# Minibinder design against a YabP/YqfC family sporulation protein

The target is a YabP/YqfC family sporulation protein from Erysipelotrichaceae, and the sequence used here may represent a single domain.

Target sequence: MITMKRDQLMIEQYRRIRRAQSDQVEVEMEGYVLIIEGSDLVMQAMTKDEILLQGSLRCVRVAADAQ

The site lies mainly along two stretches of strand in the target, R16 to Q21 and V42 to M46, together with nearby loop residues such as L41, T47 and K48. It offers nonpolar side chains, exposed backbone groups and a cluster of arginines. The binder is an 80-residue helical miniprotein that meets the site with its first and third helices.

Starting binder: SNFTPAEEEEREILLNFLLNPVLSILRKAAKKGKSSKLVKRLKGEAKKLIKKLRKSGLDAPEIHKKFLKFKKKAEAELAQ

Structure prediction before any mutation:
Amino acid sequence: MITMKRDQLMIEQYRRIRRAQSDQVEVEMEGYVLIIEGSDLVMQAMTKDEILLQGSLRCVRVAADAQ
Amino acid sequence: SNFTPAEEEEREILLNFLLNPVLSILRKAAKKGKSSKLVKRLKGEAKKLIKKLRKSGLDAPEIHKKFLKFKKKAEAELAQ
């Protein structure tokens, strides 16, 4: 599940982080990949299956889990 | 190692993702005229903590938790 609020993005039930840079974060989900684009992205909070990103969000895309 | 290859890759991605924003904060503090001794010390402490966390056997959430505690301390010292 994805929840967005101002400059925050909560991602629940993620499987693993595939990439994390200040302008792009890629998160593997069950059967798909989330691609978060923006600027000044940081990990505000993290649990085993939850990520809270903070930063200037430009877009969030869903991509196929085809590698 | 206690981690799968995918988990090791995630830990390395997280370590860099945590460190780079702190280095940016410290570079900005130096430009604002904060003490070069303070900035150099905090930079060294950040790099040492990342090195310690890499060897620690902690999973990604525990690494994040410990580094976040350091980041908050560093921000507070830079704010005085």

All structures and effects described here come from computation, and none has been measured in an experiment. Each variant is compared with its parent, the best design up to that point.

## The contacts near target M46 and V42

The first substitution is P61->Y, in the binder's third helix, where the proline rests against target T47 and K48. Against the parent, the P61->Y variant is predicted to lose on affinity. The tyrosine touches target M46 and T47 but gives up K48. A compact ring may suit this spot beside the loop better than a long aromatic side chain, and P61 stays.

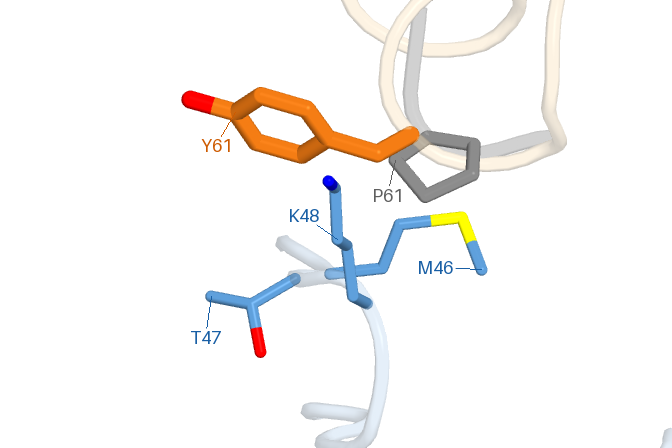
P61->Y beside target M46, T47 and K48, with the old side chain in gray, the new one in orange and target residues in blue. Throughout, dashed lines are the polar contacts of just the one model drawn; the text follows the consensus of the predictions, so the two can differ.

P21->D replaces a proline in the binder's first helix that touches target V42. The predicted outcome is a gain in binding. The aspartate also touches V42, while binder F17 loses target V25 and L53, and binder H64 loses its nonpolar contact with target M43. These contacts do not explain the gain, though removing a proline from within a helix or adding a negative charge could contribute. P21->D is carried into the new parent.

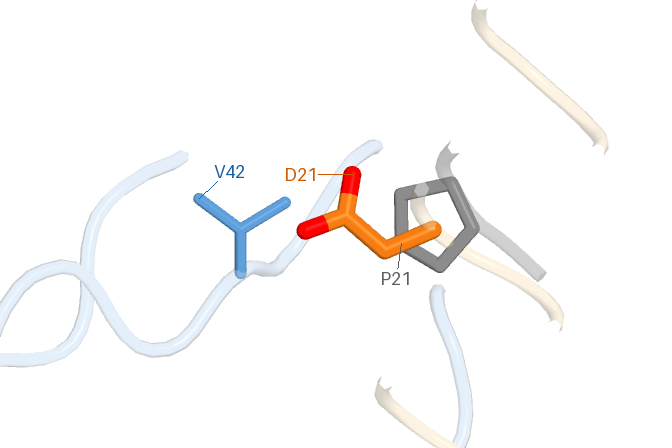
P21->D next to target V42.

## The middle of the first helix

F17->L alters the binder residue that spans both target strands, contacting A20 and Q21 on one side and L41, V42 and M43 on the other. In the model, the substitution appears strongly detrimental to binding. Leucine keeps target A20, Q21 and M43 but no longer reaches L41 or V42, although binder H64 regains M43. The smaller side chain probably leaves part of this broad nonpolar patch uncovered, so F17 is kept.

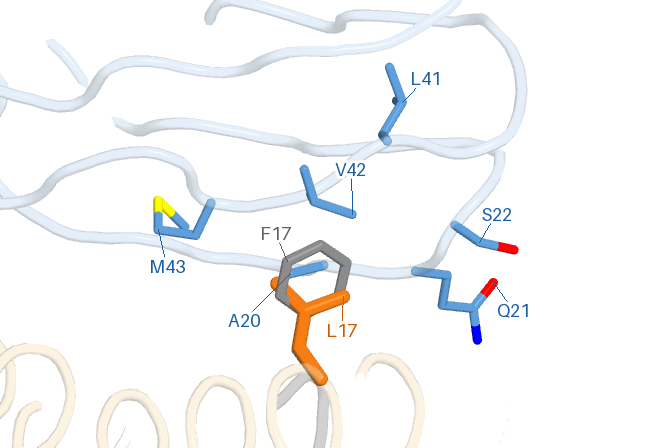
F17->L among target A20, Q21, S22, L41, V42 and M43.

L14->V shortens a binder side chain that lies against target M43 and M46. With valine installed, the binder is expected to bind about as well as the parent. Valine keeps only M46, and binder A6 and E10 lose nonpolar contacts with target R16 and I17, respectively. In exchange, binder I13 picks up target I17, P61 picks up M46 and H64 picks up M43. These shifts may cancel out, and the parent retains L14.

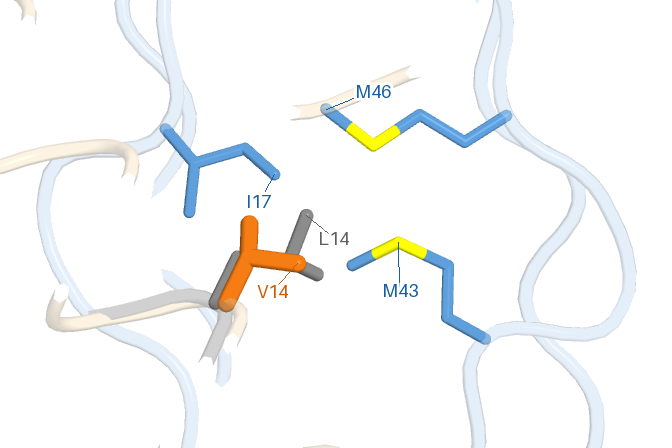
L14->V with target I17, M43 and M46.

F17->W puts a larger ring in place of the phenylalanine that covers target A20, Q21 and L41 to M43. This variant loses to the parent on predicted affinity. Tryptophan gives up Q21, reaches target V25 and L53, and forms a hydrogen bond to the backbone of target L41. Binder H64 gains target M43, but binder E10 loses its nonpolar contact with target I17. The bulkier ring may shift the helix enough to outweigh its added contacts, and it is not adopted.

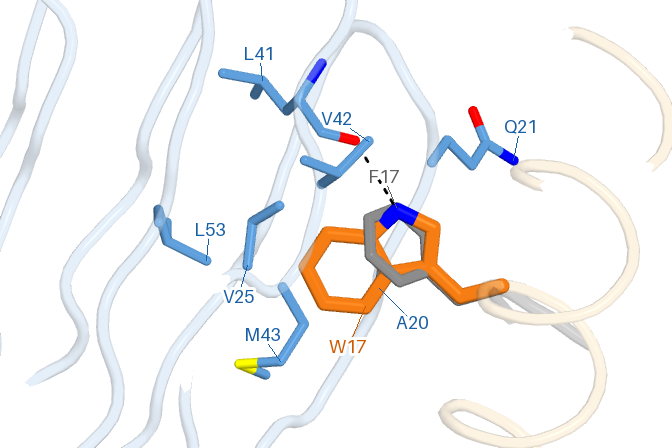
F17->W among target A20, Q21, V25, L41, V42, M43 and L53.

## Along the arginine-rich strand

I13->D places a charge where the binder's isoleucine lies along target R18, R19 and A20. The computed outcome is a large loss of binding. Aspartate touches R19 and forms a hydrogen bond to the backbone of A20, but the nonpolar contacts with R18 and A20 disappear. An acid might seem a natural partner for arginines, yet this position probably serves to cover their hydrocarbon stems and the adjacent alanine. I13 remains.

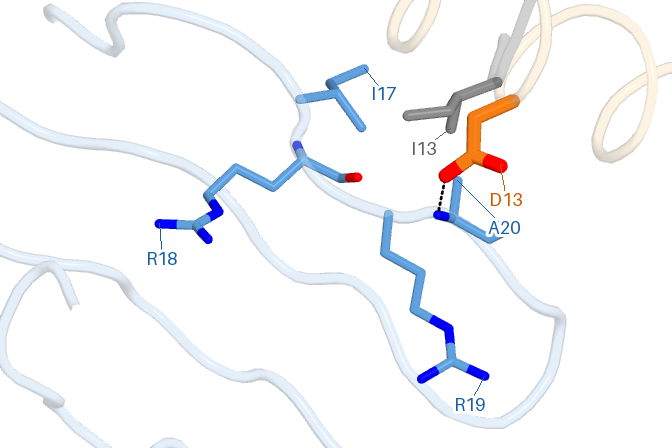
I13->D beside target I17, R18, R19 and A20.

E10->K reverses the charge of a binder residue that contacts target R16 and I17 and forms a hydrogen bond to the I17 backbone. The substitution appears highly detrimental to predicted binding. The model cannot place this variant on the target with any certainty, so its contacts are unknown. Plausibly, lysine cannot replace the glutamate as a hydrogen-bond acceptor and is also repelled by the nearby arginines. The parent keeps E10.

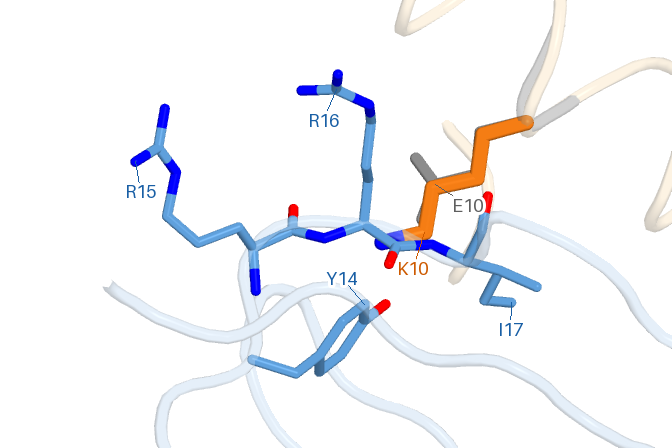
E10->K laid onto the parent's pose, with target Y14, R15, R16 and I17.

E10->M swaps the same glutamate, with its hold on target R16 and I17, for an uncharged side chain of similar length. With methionine installed, the design is predicted to be a far inferior binder. Again, no reliable binding arrangement emerges. Because a neutral residue also fares badly, repulsion alone cannot account for both results. The carboxylate itself probably anchors the helix to this strand, and E10 is retained.

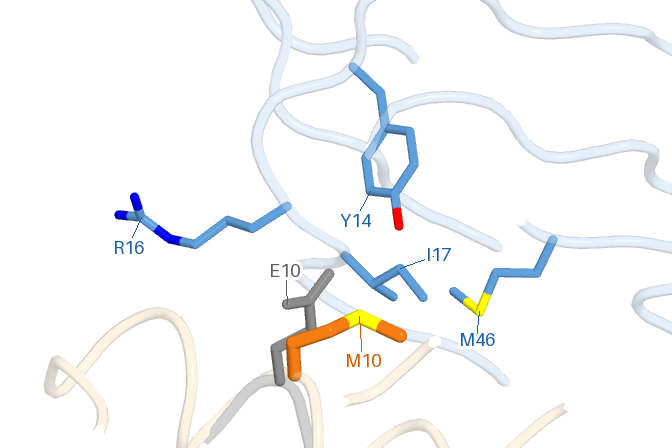
E10->M laid onto the parent's pose, with target Y14, R16, I17 and M46.

## Around target V42, M43 and M46

D21->Y introduces an aromatic ring where the binder's aspartate touches target V42. Compared with the parent, the variant has lower predicted affinity. Tyrosine still touches only V42, and binder H64 regains target M43. The ring finds no additional partner and removes a negative charge that may be useful, so D21 stays.

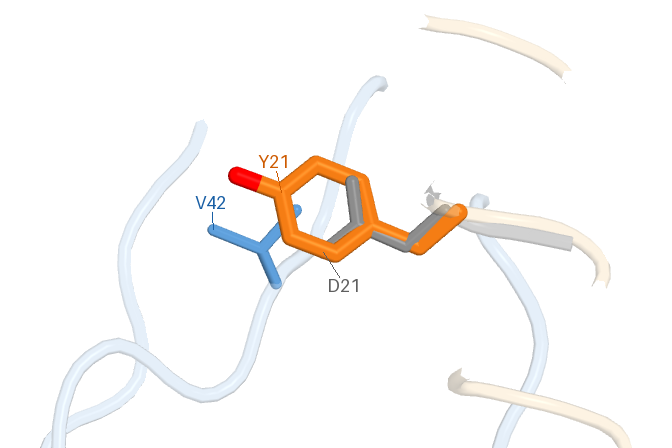
D21->Y next to target V42.

A60->N changes a residue in the binder's third helix that only grazes target M46. The modelled outcome is a gain in binding. Asparagine makes equally marginal contact with M46, and binder A6 loses its contact with target R16, so the contacts offer no clear reason for the gain. A60->N joins P21->D in the parent.

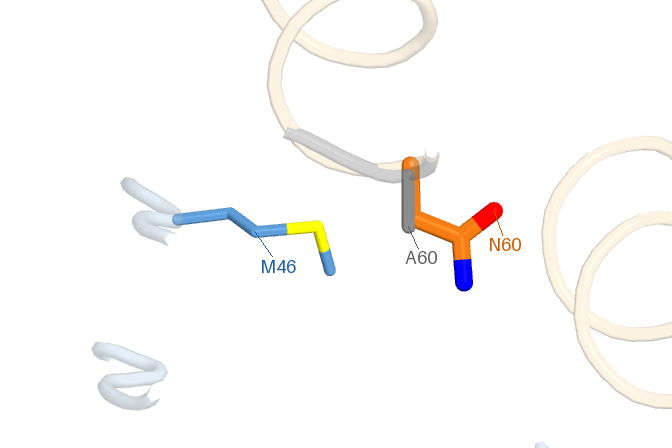
A60->N near target M46.

F17->Y adds a hydroxyl to the binder ring seated among target A20, Q21, L41, V42 and M43. The prediction marks it as detrimental to binding. Tyrosine forms hydrogen bonds to the backbone of target L41 and M43 but loses the nonpolar contacts with L41 and V42, and binder D21 also loses V42. As with tryptophan, new backbone hydrogen bonds do not bring a better result. Phenylalanine seems to match this patch best in both size and polarity, and it is kept.

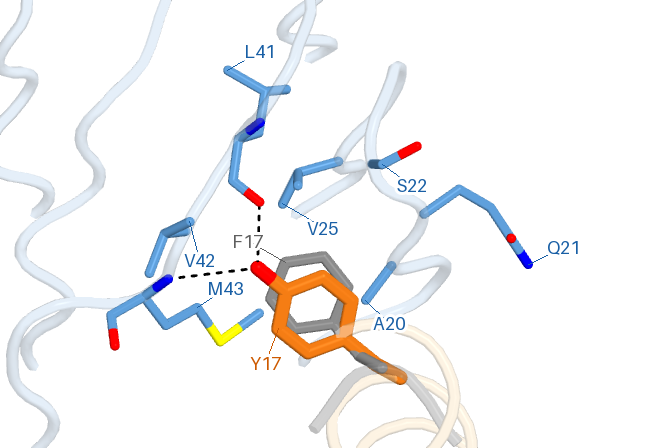
F17->Y among target A20, Q21, S22, V25, L41, V42 and M43.

D21->L offers target V42 a nonpolar neighbor in place of the binder's aspartate. With leucine installed, the design is expected to be an inferior binder. Leucine touches V42 and binder H64 regains target M43, but binder F17 loses target L41. Together with the tyrosine result, this suggests that hydrophobicity is not what position 21 needs, despite the adjacent valine. D21 remains.

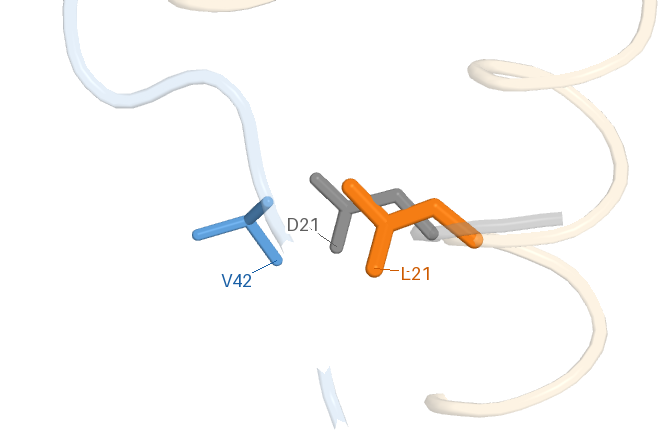
D21->L next to target V42.

D21->R replaces the binder's short acid beside target V42 with a long, basic side chain. Against the parent, this variant loses heavily on predicted affinity. Arginine reaches target S22 and D40 as well as V42, and forms a hydrogen bond to the backbone of target L41. The wider contacts do not explain the loss, but the result fits a preference for negative charge at this position. The substitution is dropped.

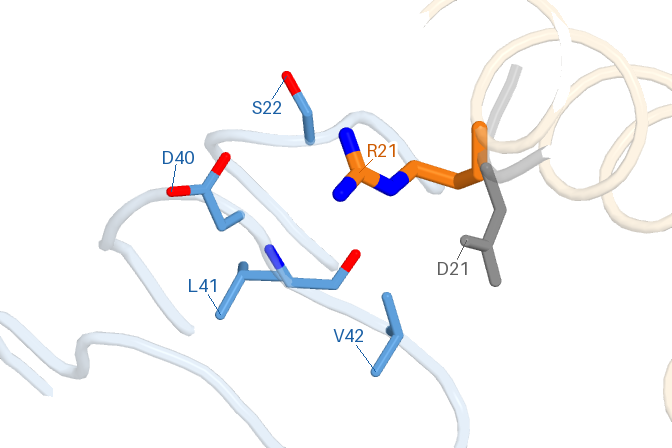
D21->R with target S22, D40, L41 and V42.

H64->I changes a third-helix residue of the binder that forms a hydrogen bond to the backbone of target M43 and lies against target A45 and M46. The predicted outcome is a loss of binding. Isoleucine contacts M43 and M46 but has neither the hydrogen bond nor the contact with A45. Binder N60 settles against target M46 while binder L14 loses it. The beta-branched side chain may fit too poorly to make up for the lost hydrogen bond, and the parent keeps H64.

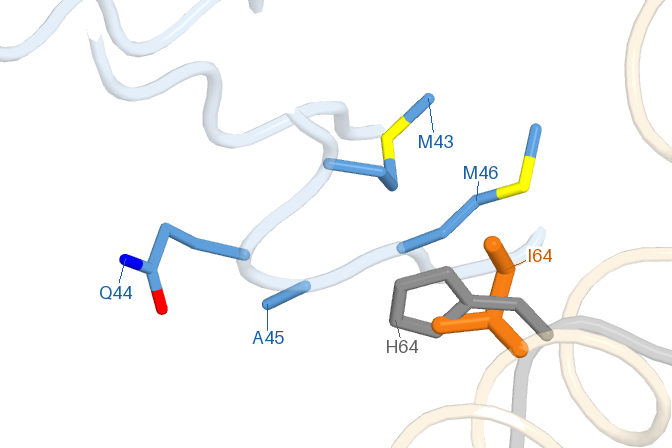
H64->I beside target M43, Q44, A45 and M46.

D21->E lengthens the binder's acid next to target V42 by a methylene group. In the calculations, it appears inconsequential for binding. Glutamate keeps the V42 contact, and binder H64 regains target M43. The two acids perform alike, whereas tyrosine, leucine and arginine all fall short of aspartate, so charge probably matters more here than exact length. D21 stays in the parent.

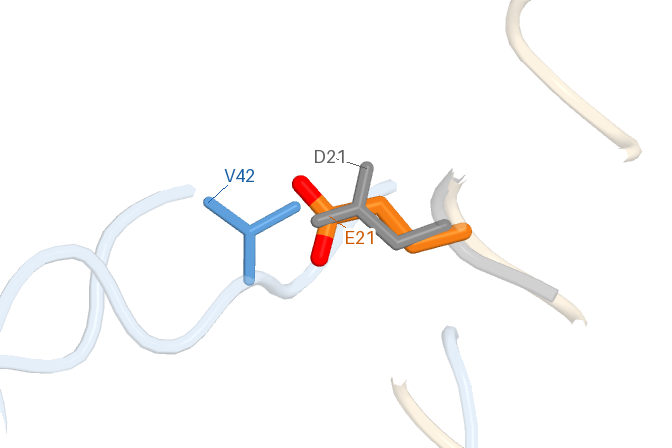
D21->E next to target V42.

H64->L again replaces the binder histidine that bonds to the backbone of target M43 and touches A45 and M46. With leucine installed, the design is predicted to be a superior binder. Leucine gives up the hydrogen bond but lies against M43, A45 and M46 together. Binder N60 and P61 gain contact with target M46, while binder L14 loses it. Isoleucine also lacks the hydrogen bond but misses A45, so the difference probably comes from shape, perhaps helped by leucine's greater tendency to form a helix. H64->L is carried forward.

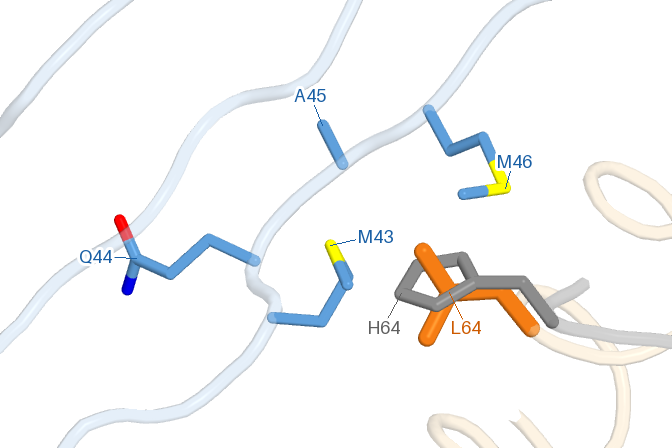
H64->L beside target M43, Q44, A45 and M46.

## The resulting interface

The best design is P21->D + A60->N + H64->L. Its predicted binding is far better than that of the starting binder, and its interface is modelled with confidence.

Final binder: SNFTPAEEEEREILLNFLLNDVLSILRKAAKKGKSSKLVKRLKGEAKKLIKKLRKSGLDNPEILKKFLKFKKKAEAELAQ

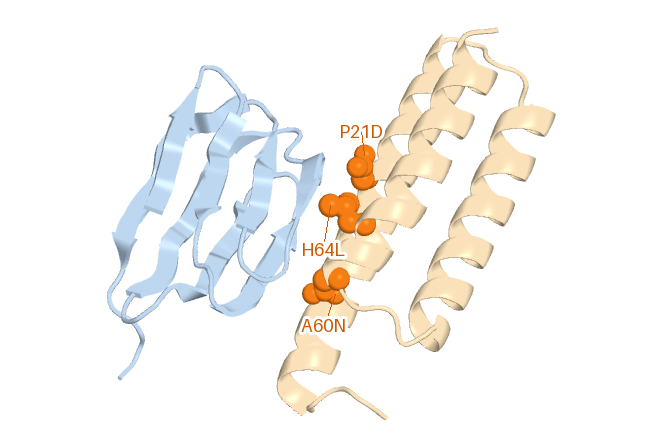
The final complex, with the target in pale blue, the binder in pale orange and the side chains that differ from the start as orange spheres.

The predictions favor a first helix held in place by binder E10, I13 and F17. Position 10 calls for a glutamate that bonds to the backbone of target I17, position 13 for a nonpolar side chain along target I17 to A20, and position 17 for a phenylalanine bridging target A20 and Q21 to L41, V42 and M43. Binder position 21 does best with either acid, while position 14 tolerates leucine or valine. Binder K28 forms a salt bridge with target D40 in the final model, but its contribution is untested.

On the third helix, the predictions favor leucine at binder position 64 to cover target M43, A45 and M46. They also prefer proline to tyrosine at 61 and, for unclear reasons, asparagine to alanine at 60.

The changes they most strongly disfavor are removing the binder's acid at 10, placing an acid at 13, shrinking the side chain at 17 and putting a positive charge at 21. Larger or more polar rings at 17, hydrophobic residues at 21 and isoleucine at 64 are also best avoided. Added contacts or backbone hydrogen bonds are not enough on their own to improve predicted binding at this site, where shape and charge seem to matter more.